The target was a DUF3263 domain-containing protein from Jatrophihabitans sp.

Target sequence: MEHDHPTDAELITYAGRFYRRPGAREQAVRAELRLSATRFWQLVIAVLDSPGRIAALPQDLWPVVKRLDEERLRRMPKAG

Starting nanobody, numbered sequentially along the chain: QVQLVESGGGLVQAGASLRLSCAASGSSLFDDVLVAGWYRQAPGKQRELVAAILAETGRTNYADSVKGRFTISRDRAKNMVYLQMNSLKPEDTAVYYCNFKLIVRGGVEQSWGQGTQVTVSS

The two are predicted to dock like this:
Amino acid sequence: MEHDHPTDAELITYAGRFYRRPGAREQAVRAELRLSATRFWQLVIAVLDSPGRIAALPQDLWPVVKRLDEERLRRMPKAG
Amino acid sequence: QVQLVESGGGLVQAGASLRLSCAASGSSLFDDVLVAGWYRQAPGKQRELVAAILAETGRTNYADSVKGRFTISRDRAKNMVYLQMNSLKPEDTAVYYCNFKLIVRGGVEQSWGQGTQVTVSS
């Protein structure tokens, strides 16, 4: 497995993992996936917006996707 | 358990349109659905994803072969998922299946309909 190409499952796994301290996820993502924080979240959001990519994930990640999507929608600015 | 029933298939000429419907039954269905999709399987081929829709947001994806011609949609109040198929081609001939992927208390579930035949003659 090449480090330069995280799978959708890897992206969702890191996005859903609990980290106690601010910034810990982003440090792990840089060290282990070789992605900047900005690029990592862009890729995660692309998966969350793609029902076809979600459908292809291992089913044990479906609850993680649902939780991430609920967290994202809760944080979105209100229209107007 | 969620039960899915497809309808709307048939025999049509190339260039025609069809609208497939997927009726879901069960309590609180769309609160539990993560993603709904239409798949198709032609004789001798593996089942392939045609279109998918996120239940919560309504975002969609399509196979490259149907992009611009097919539209997936949902009606949350009626527990319905639809596939509008325009500009049909003979290569669209297949059995079309509706699929729901659900997050329920105690885990995950997946449900398939029985399928509806679409045949497009040249």

All structures and changes in binding described here were predicted by computation, and none was checked by experiment.

## Candidate 1: Leu34Val

Leu34, in the binder's CDR1, lay against the target's Ile54 and Trp62. When it was shortened to valine, the candidate ranked far worse than the starting design, which remained the current lead. No reliable binding pose emerged. Valine is hydrophobic too, but it branches close to the backbone and probably could not fill the space as leucine had.

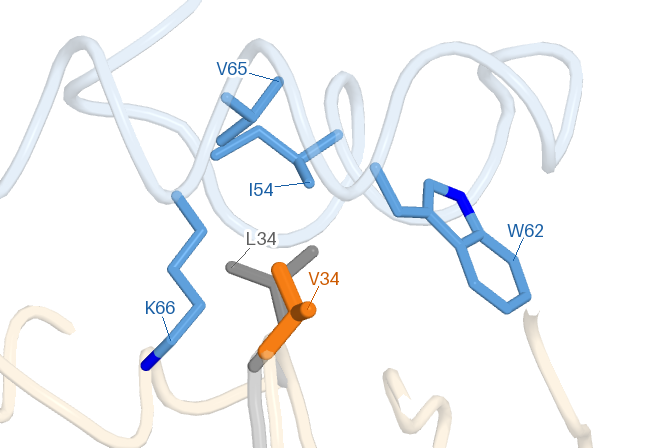
Leu34Val beside target Ile54, Trp62, Val65 and Lys66, with the old side chain in gray, the new one in orange and the target's residues in blue. In every panel, a dashed line is a polar contact in that particular model; the text goes by what most predictions agree on, which may be fewer bonds.

## Candidate 2: Asn61Met

Asn61 in CDR2 rested on the target's Ser50, Pro51 and Gly52, hydrogen bonding to Ser50 and to the backbone of Gly52. Methionine in its place gave weaker predicted binding. It still touched Pro51 and Gly52, but the hydrogen bonds were gone, and nonpolar contact apparently did not make up for them.

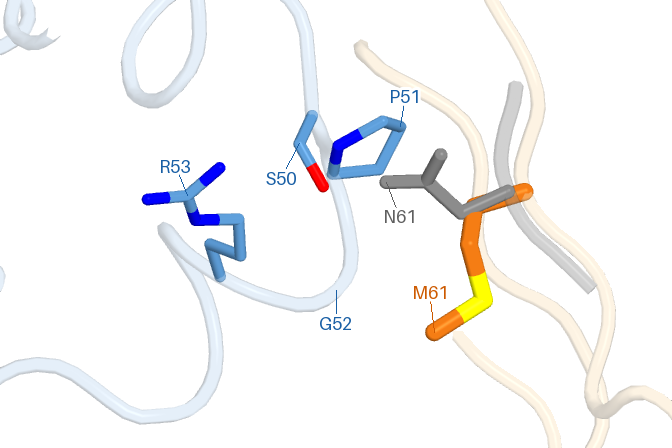
Asn61Met with the target stretch from Ser50 to Arg53.

## Candidate 3: Thr60Leu

This edit put leucine in place of CDR2's Thr60, which only grazed target Pro51. The modelled interface deteriorated. Leucine made no more of that contact, while binder Val35 shifted from target Pro51 to Ile54 and binder Glu56 reached target Leu73. These rearrangements did not clearly explain the loss.

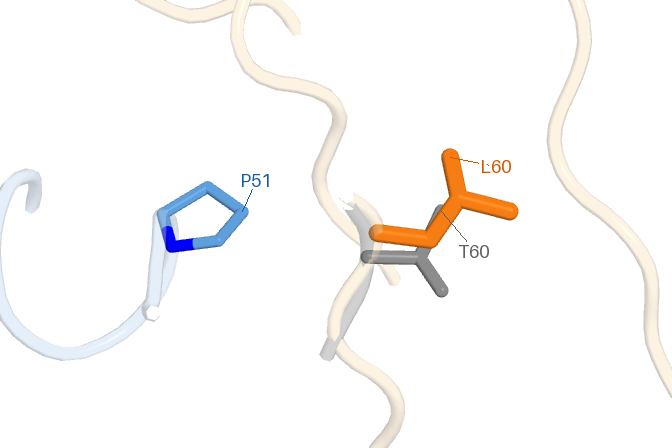
Thr60Leu near target Pro51.

## Candidate 4: Leu34Asp

Aspartate replaced Leu34, the CDR1 side chain leaning on target Ile54 and Trp62. The result was a far poorer predicted binder, which could not be placed on the target with confidence. Burying a carboxylate against hydrophobic side chains means stripping it of water, a cost that probably added to the loss of leucine's fit.

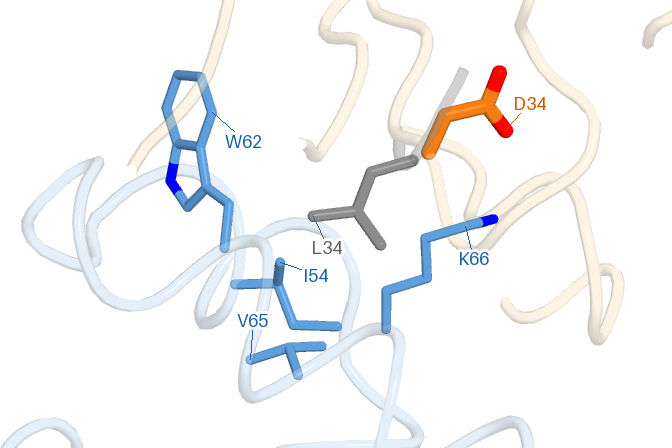
Leu34Asp laid onto the earlier design's pose, with target Ile54, Trp62, Val65 and Lys66.

## Candidate 5: Val108Ala

Val108 in CDR3, which contacted the target's Gln59, Trp62 and Pro63, was trimmed to alanine. The candidate ranked better and became the current lead, so later candidates carried this edit.

Alanine kept those contacts and added a hydrogen bond from its own backbone to Gln59. Elsewhere, binder Leu34 gained contact with target Val65. The smaller side chain may have let the loop settle closer to the target helix, bringing the main chain within hydrogen-bonding reach.

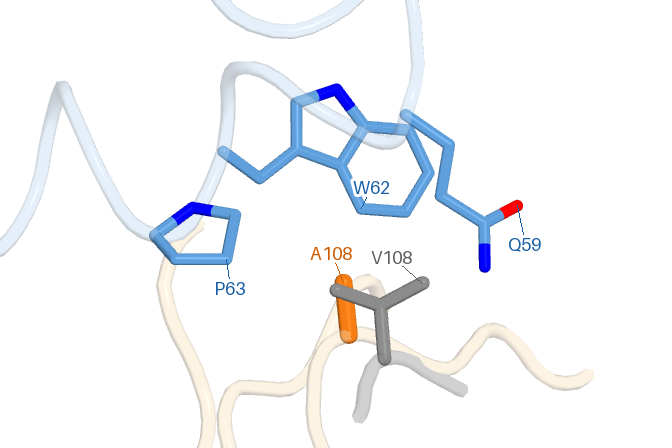
Val108Ala with target Gln59, Trp62 and Pro63.

## Candidate 6: Lys101Arg

Lys101 in CDR3 lay against target Ala55 and Trp62. Exchanging it for arginine preserved the positive charge. Predicted binding was much weaker. Arginine touched the same residues, and binder Val35 picked up target Ile54, so the contacts offered no clear cause. Possibly the broad, flat guanidinium group was harder to accommodate than lysine's slender chain and small amine.

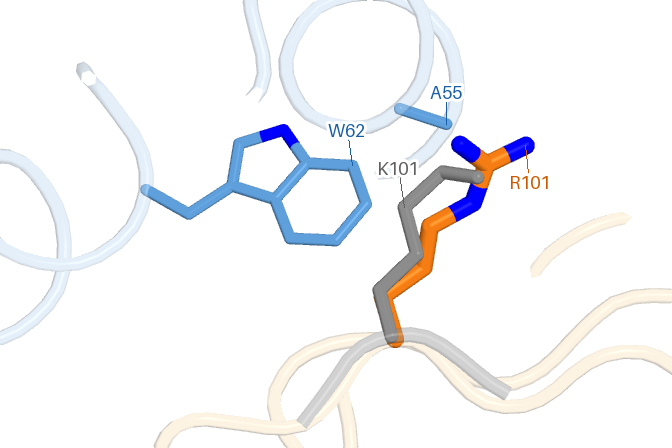
Lys101Arg beside target Ala55 and Trp62.

## Candidate 7: Lys101Glu

Glutamate at the same binder position reversed the charge next to target Ala55 and Trp62. This candidate ranked far worse than the current lead and yielded no trustworthy pose. The site may prefer a positive group, but given the arginine result, lysine's shape probably mattered as well.

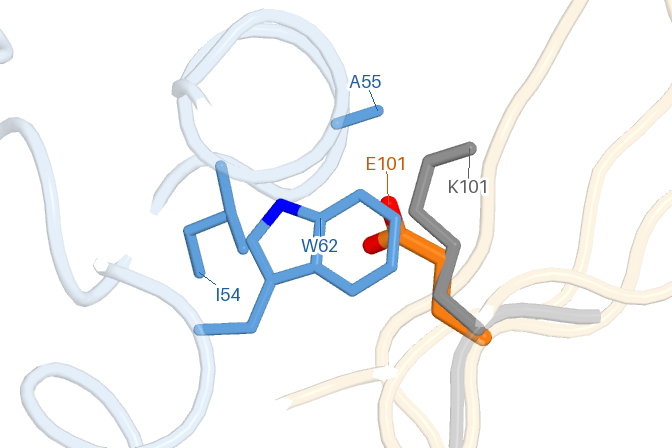
Lys101Glu superimposed on the earlier design's pose, with target Ile54, Ala55 and Trp62.

## Candidate 8: Gln110Tyr

Further along CDR3, Gln110 touched target Trp62. With tyrosine there, the modelled interface deteriorated sharply. Tyrosine kept the Trp62 contact and reached target Gln59, while binder Val35 gained target Ala55. Added contact therefore did not mean a better fit, and one possible reading is that the rigid ring disturbed how CDR3 sat around the tryptophan.

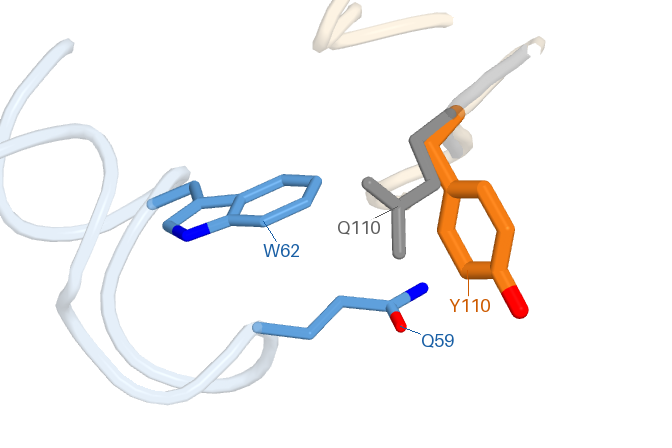
Gln110Tyr with target Gln59 and Trp62.

## Candidate 9: Asn61Leu

Leucine is close in size to Asn61, the CDR2 residue that hydrogen bonded to the target's Ser50 to Gly52 stretch. Substituting it made a much poorer predicted binder. Leucine touched only Pro51. Binder Val35 and Ala52 both lost that proline, and binder Ala108 lost its packing against target Gln59. Together with the methionine result, this suggested that the asparagine's hydrogen bonding helped hold the wider interface in register.

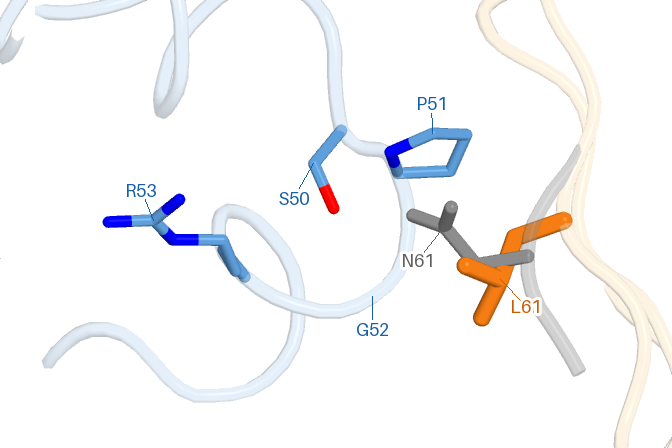
Asn61Leu alongside target Ser50, Pro51, Gly52 and Arg53.

## Candidate 10: Lys101Leu

Here CDR3's Lys101, against target Ala55 and Trp62, became an uncharged leucine. The candidate ranked worse, though by less than the arginine or glutamate versions. Leucine retained both neighbours. A hydrocarbon side chain seemed to do part of lysine's job, with the rest perhaps depending on its length or terminal amine.

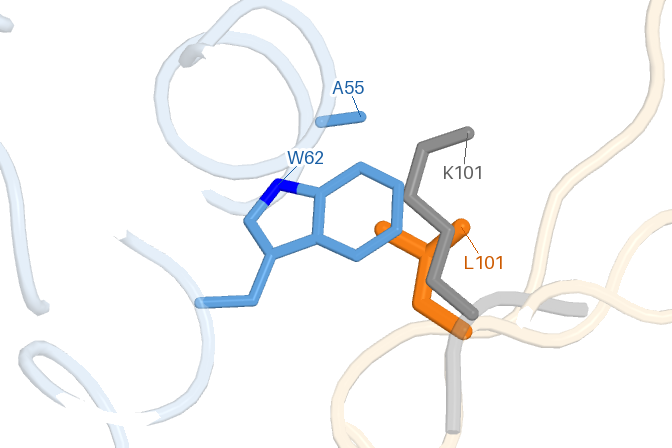
Lys101Leu next to target Ala55 and Trp62.

## Candidate 11: Leu34Phe

In the current lead, CDR1's Leu34 sat among target Ile54, Trp62, Val65 and Lys66. Enlarging it to phenylalanine left predicted binding far weaker. The ring touched the same residues, but binder Val35 lost target Pro51, and binder Asn61 no longer packed against target Gly52. The extra bulk may have propped the neighbouring binder surface away from the target.

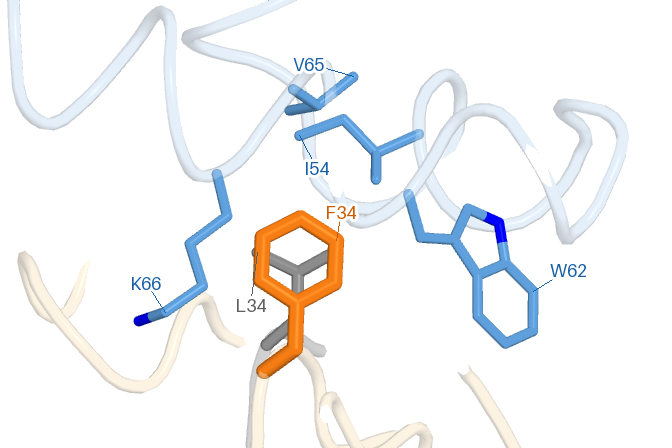
Leu34Phe among target Ile54, Trp62, Val65 and Lys66.

## Candidate 12: Arg59Trp

Arg59 in CDR2 lay along target Asp49 and hydrogen bonded to its backbone. On changing it to tryptophan, the modelled interface deteriorated. The indole merely brushed target Asp49 and Pro51, and the hydrogen bond disappeared. A flexible, positively charged side chain probably suited this acidic spot better than a stiff aromatic one.

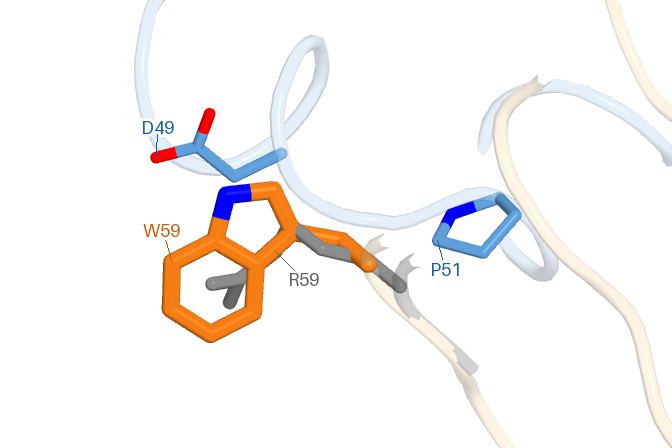
Arg59Trp with target Asp49 and Pro51.

## Candidate 13: Leu54Phe

Phenylalanine replaced the binder's Leu54, a CDR2 residue in contact with target Asp49 and Pro51. This was a poorer predicted binder than the current lead. The ring kept Pro51 but lost Asp49, suggesting that it followed the surface less closely than the branched leucine had.

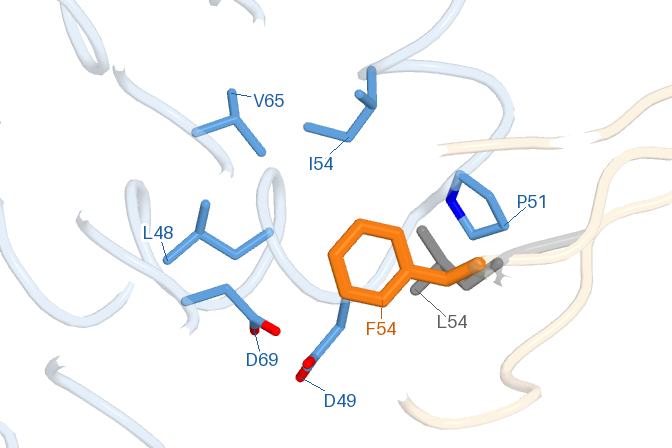
Leu54Phe with surrounding target residues, including Asp49, Pro51 and Ile54.

## Candidate 14: Leu34Gly

Glycine removed the CDR1 side chain that met target Ile54, Trp62, Val65 and Lys66. The candidate ranked far worse, and its position on the target was uncertain. The edit presumably left the hydrophobic patch unfilled and may also have loosened the loop. Smaller, larger and charged replacements had now all pointed to a close fit for leucine.

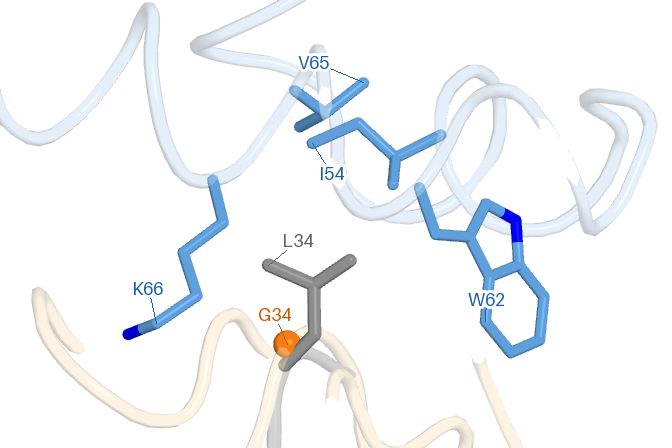
Leu34Gly with target Ile54, Trp62, Val65 and Lys66.

## Candidate 15: Ile103Asp

Ile103 in CDR3 rested on target Trp62, Pro63 and Lys66. With aspartate in its place, predicted binding was much weaker. The new residue touched Pro63 and Lys66 but lost Trp62, and it formed no salt bridge with the lysine. Binder Asp31 gained a backbone hydrogen bond to Lys66 and binder Val35 reached target Ile54, but these apparently could not offset the loss of hydrophobic cover on the tryptophan.

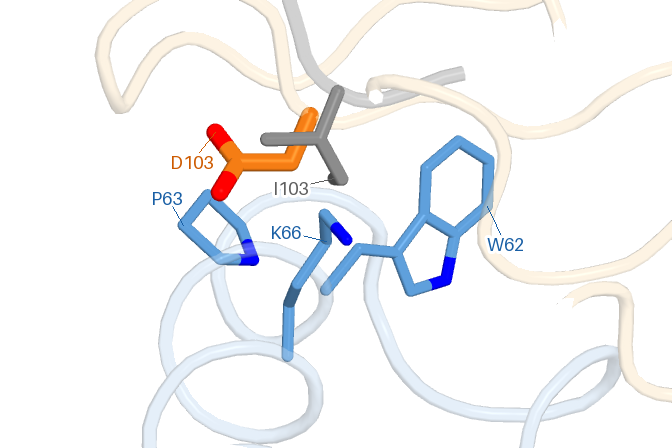
Ile103Asp beside target Trp62, Pro63 and Lys66.

## Candidate 16: Glu56Arg

Glu56 in CDR2 had no consistent contact with the target, and arginine reversed its charge. The modelled interface improved, making this candidate, which also carried Val108Ala, the current lead.

Arg56 formed a salt bridge with target Asp69 and lay against target Leu73. It also came near the target's Arg72, a like charge. Pairing with the aspartate, along with the added packing, probably outweighed that repulsion.

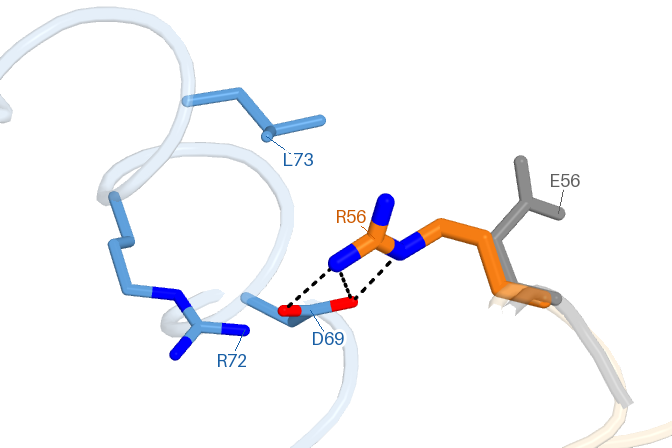
Glu56Arg with target Asp69, Arg72 and Leu73.

## Candidate 17: Val35Phe

Val35 in CDR1, touching target Pro51 and Ile54 in the current lead, was enlarged to phenylalanine. The candidate ranked worse. The ring kept Pro51 and traded Ile54 for target Ala55. Binder Leu54 gained target Ile54, but binder Leu34 lost both that residue and target Val65, and binder Asn61 lost its packing on target Gly52. Making room for the ring seemed to unseat more valuable contacts.

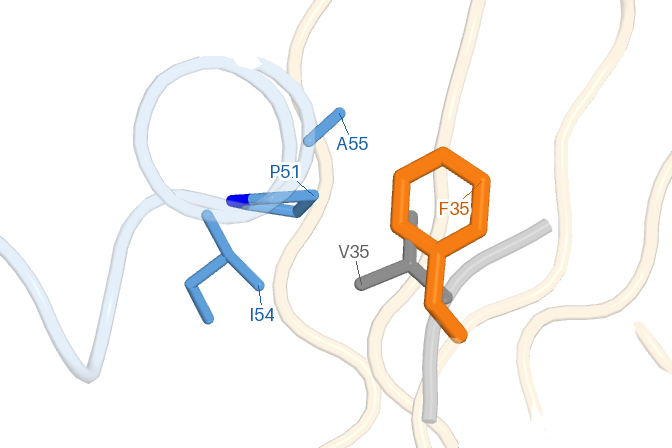
Val35Phe near target Pro51, Ile54 and Ala55.

## Candidate 18: Arg59Lys

Lysine replaced CDR2's Arg59, which in the current lead rested against target Asp49. Predicted binding was essentially unchanged, and the edit was not carried forward. Lysine kept the contact and formed a salt bridge with the aspartate. Set beside the tryptophan result, this suggested that either long, basic side chain could serve here.

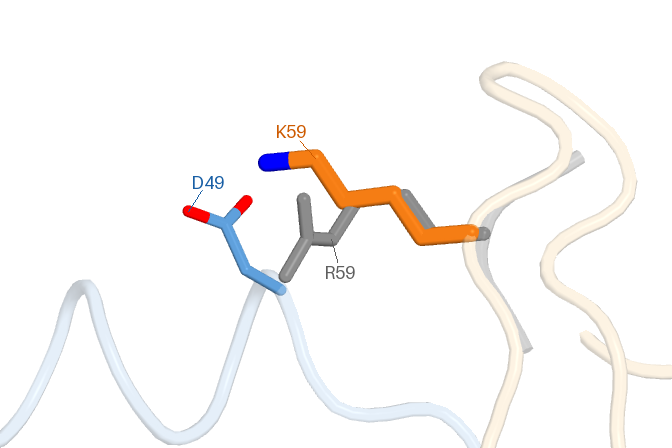
Arg59Lys beside target Asp49.

## Candidate 19: Asp31His

Asp31 in CDR1, which only skimmed target Lys66, was changed to histidine. The candidate ranked about the same, and the current lead was retained. Histidine's contact with the lysine was equally marginal, so this side chain probably contributed little in either form.

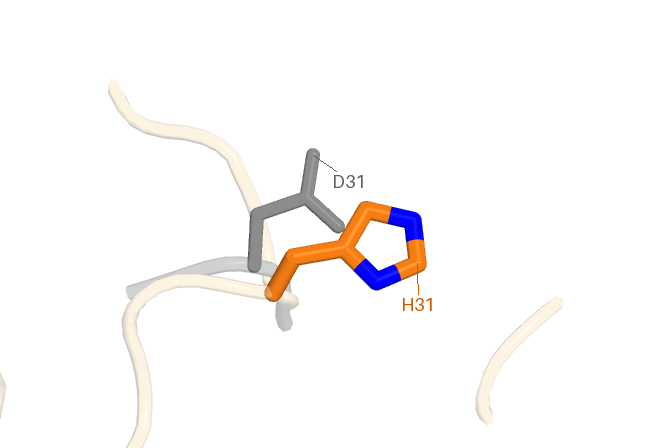
Asp31His, with no target residue close enough to be drawn.

## The final design

The best design overall was candidate 16, Glu56Arg + Val108Ala. It ranked better than the starting nanobody, and its interface was predicted with confidence.

Final sequence: QVQLVESGGGLVQAGASLRLSCAASGSSLFDDVLVAGWYRQAPGKQRELVAAILARTGRTNYADSVKGRFTISRDRAKNMVYLQMNSLKPEDTAVYYCNFKLIVRGGAEQSWGQGTQVTVSS

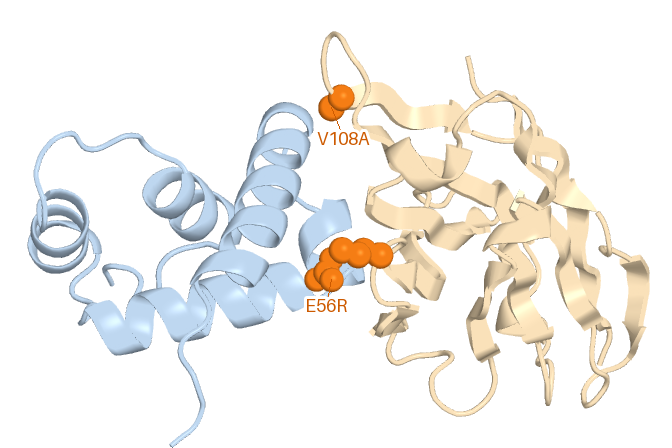
The whole final complex, with the target in pale blue, the binder in pale orange and the side chains of Glu56Arg + Val108Ala as orange spheres.

## What this target wants from a binder

The predictions favored a closely fitted, largely aliphatic surface around target Trp62. Binder Leu34 was especially demanding, as valine, glycine, aspartate and phenylalanine all ranked far worse on the patch formed by target Ile54, Trp62, Val65 and Lys66. In CDR3, the preferred residues around the tryptophan were a hydrophobic isoleucine at 103, lysine specifically at 101, glutamine over tyrosine at 110, and a small alanine at 108, whose backbone hydrogen bonded to target Gln59.

Around target Pro51, they favored modest aliphatic side chains at binder positions 35 and 54, flanked by polar contacts from CDR2. These were asparagine at 61 to hydrogen bond to the backbone of target Gly52, and arginine or lysine at 59 beside target Asp49. Arginine at 56 extended the interface to target Asp69 and Leu73. Binder position 31 tolerated histidine, whereas threonine was preferred to leucine at 60 despite making little contact.

The changes to avoid, on these predictions, were aromatic bulk at binder positions 34, 35, 54, 59 and 110, acidic side chains at 34, 101 and 103, and nonpolar replacements for Asn61.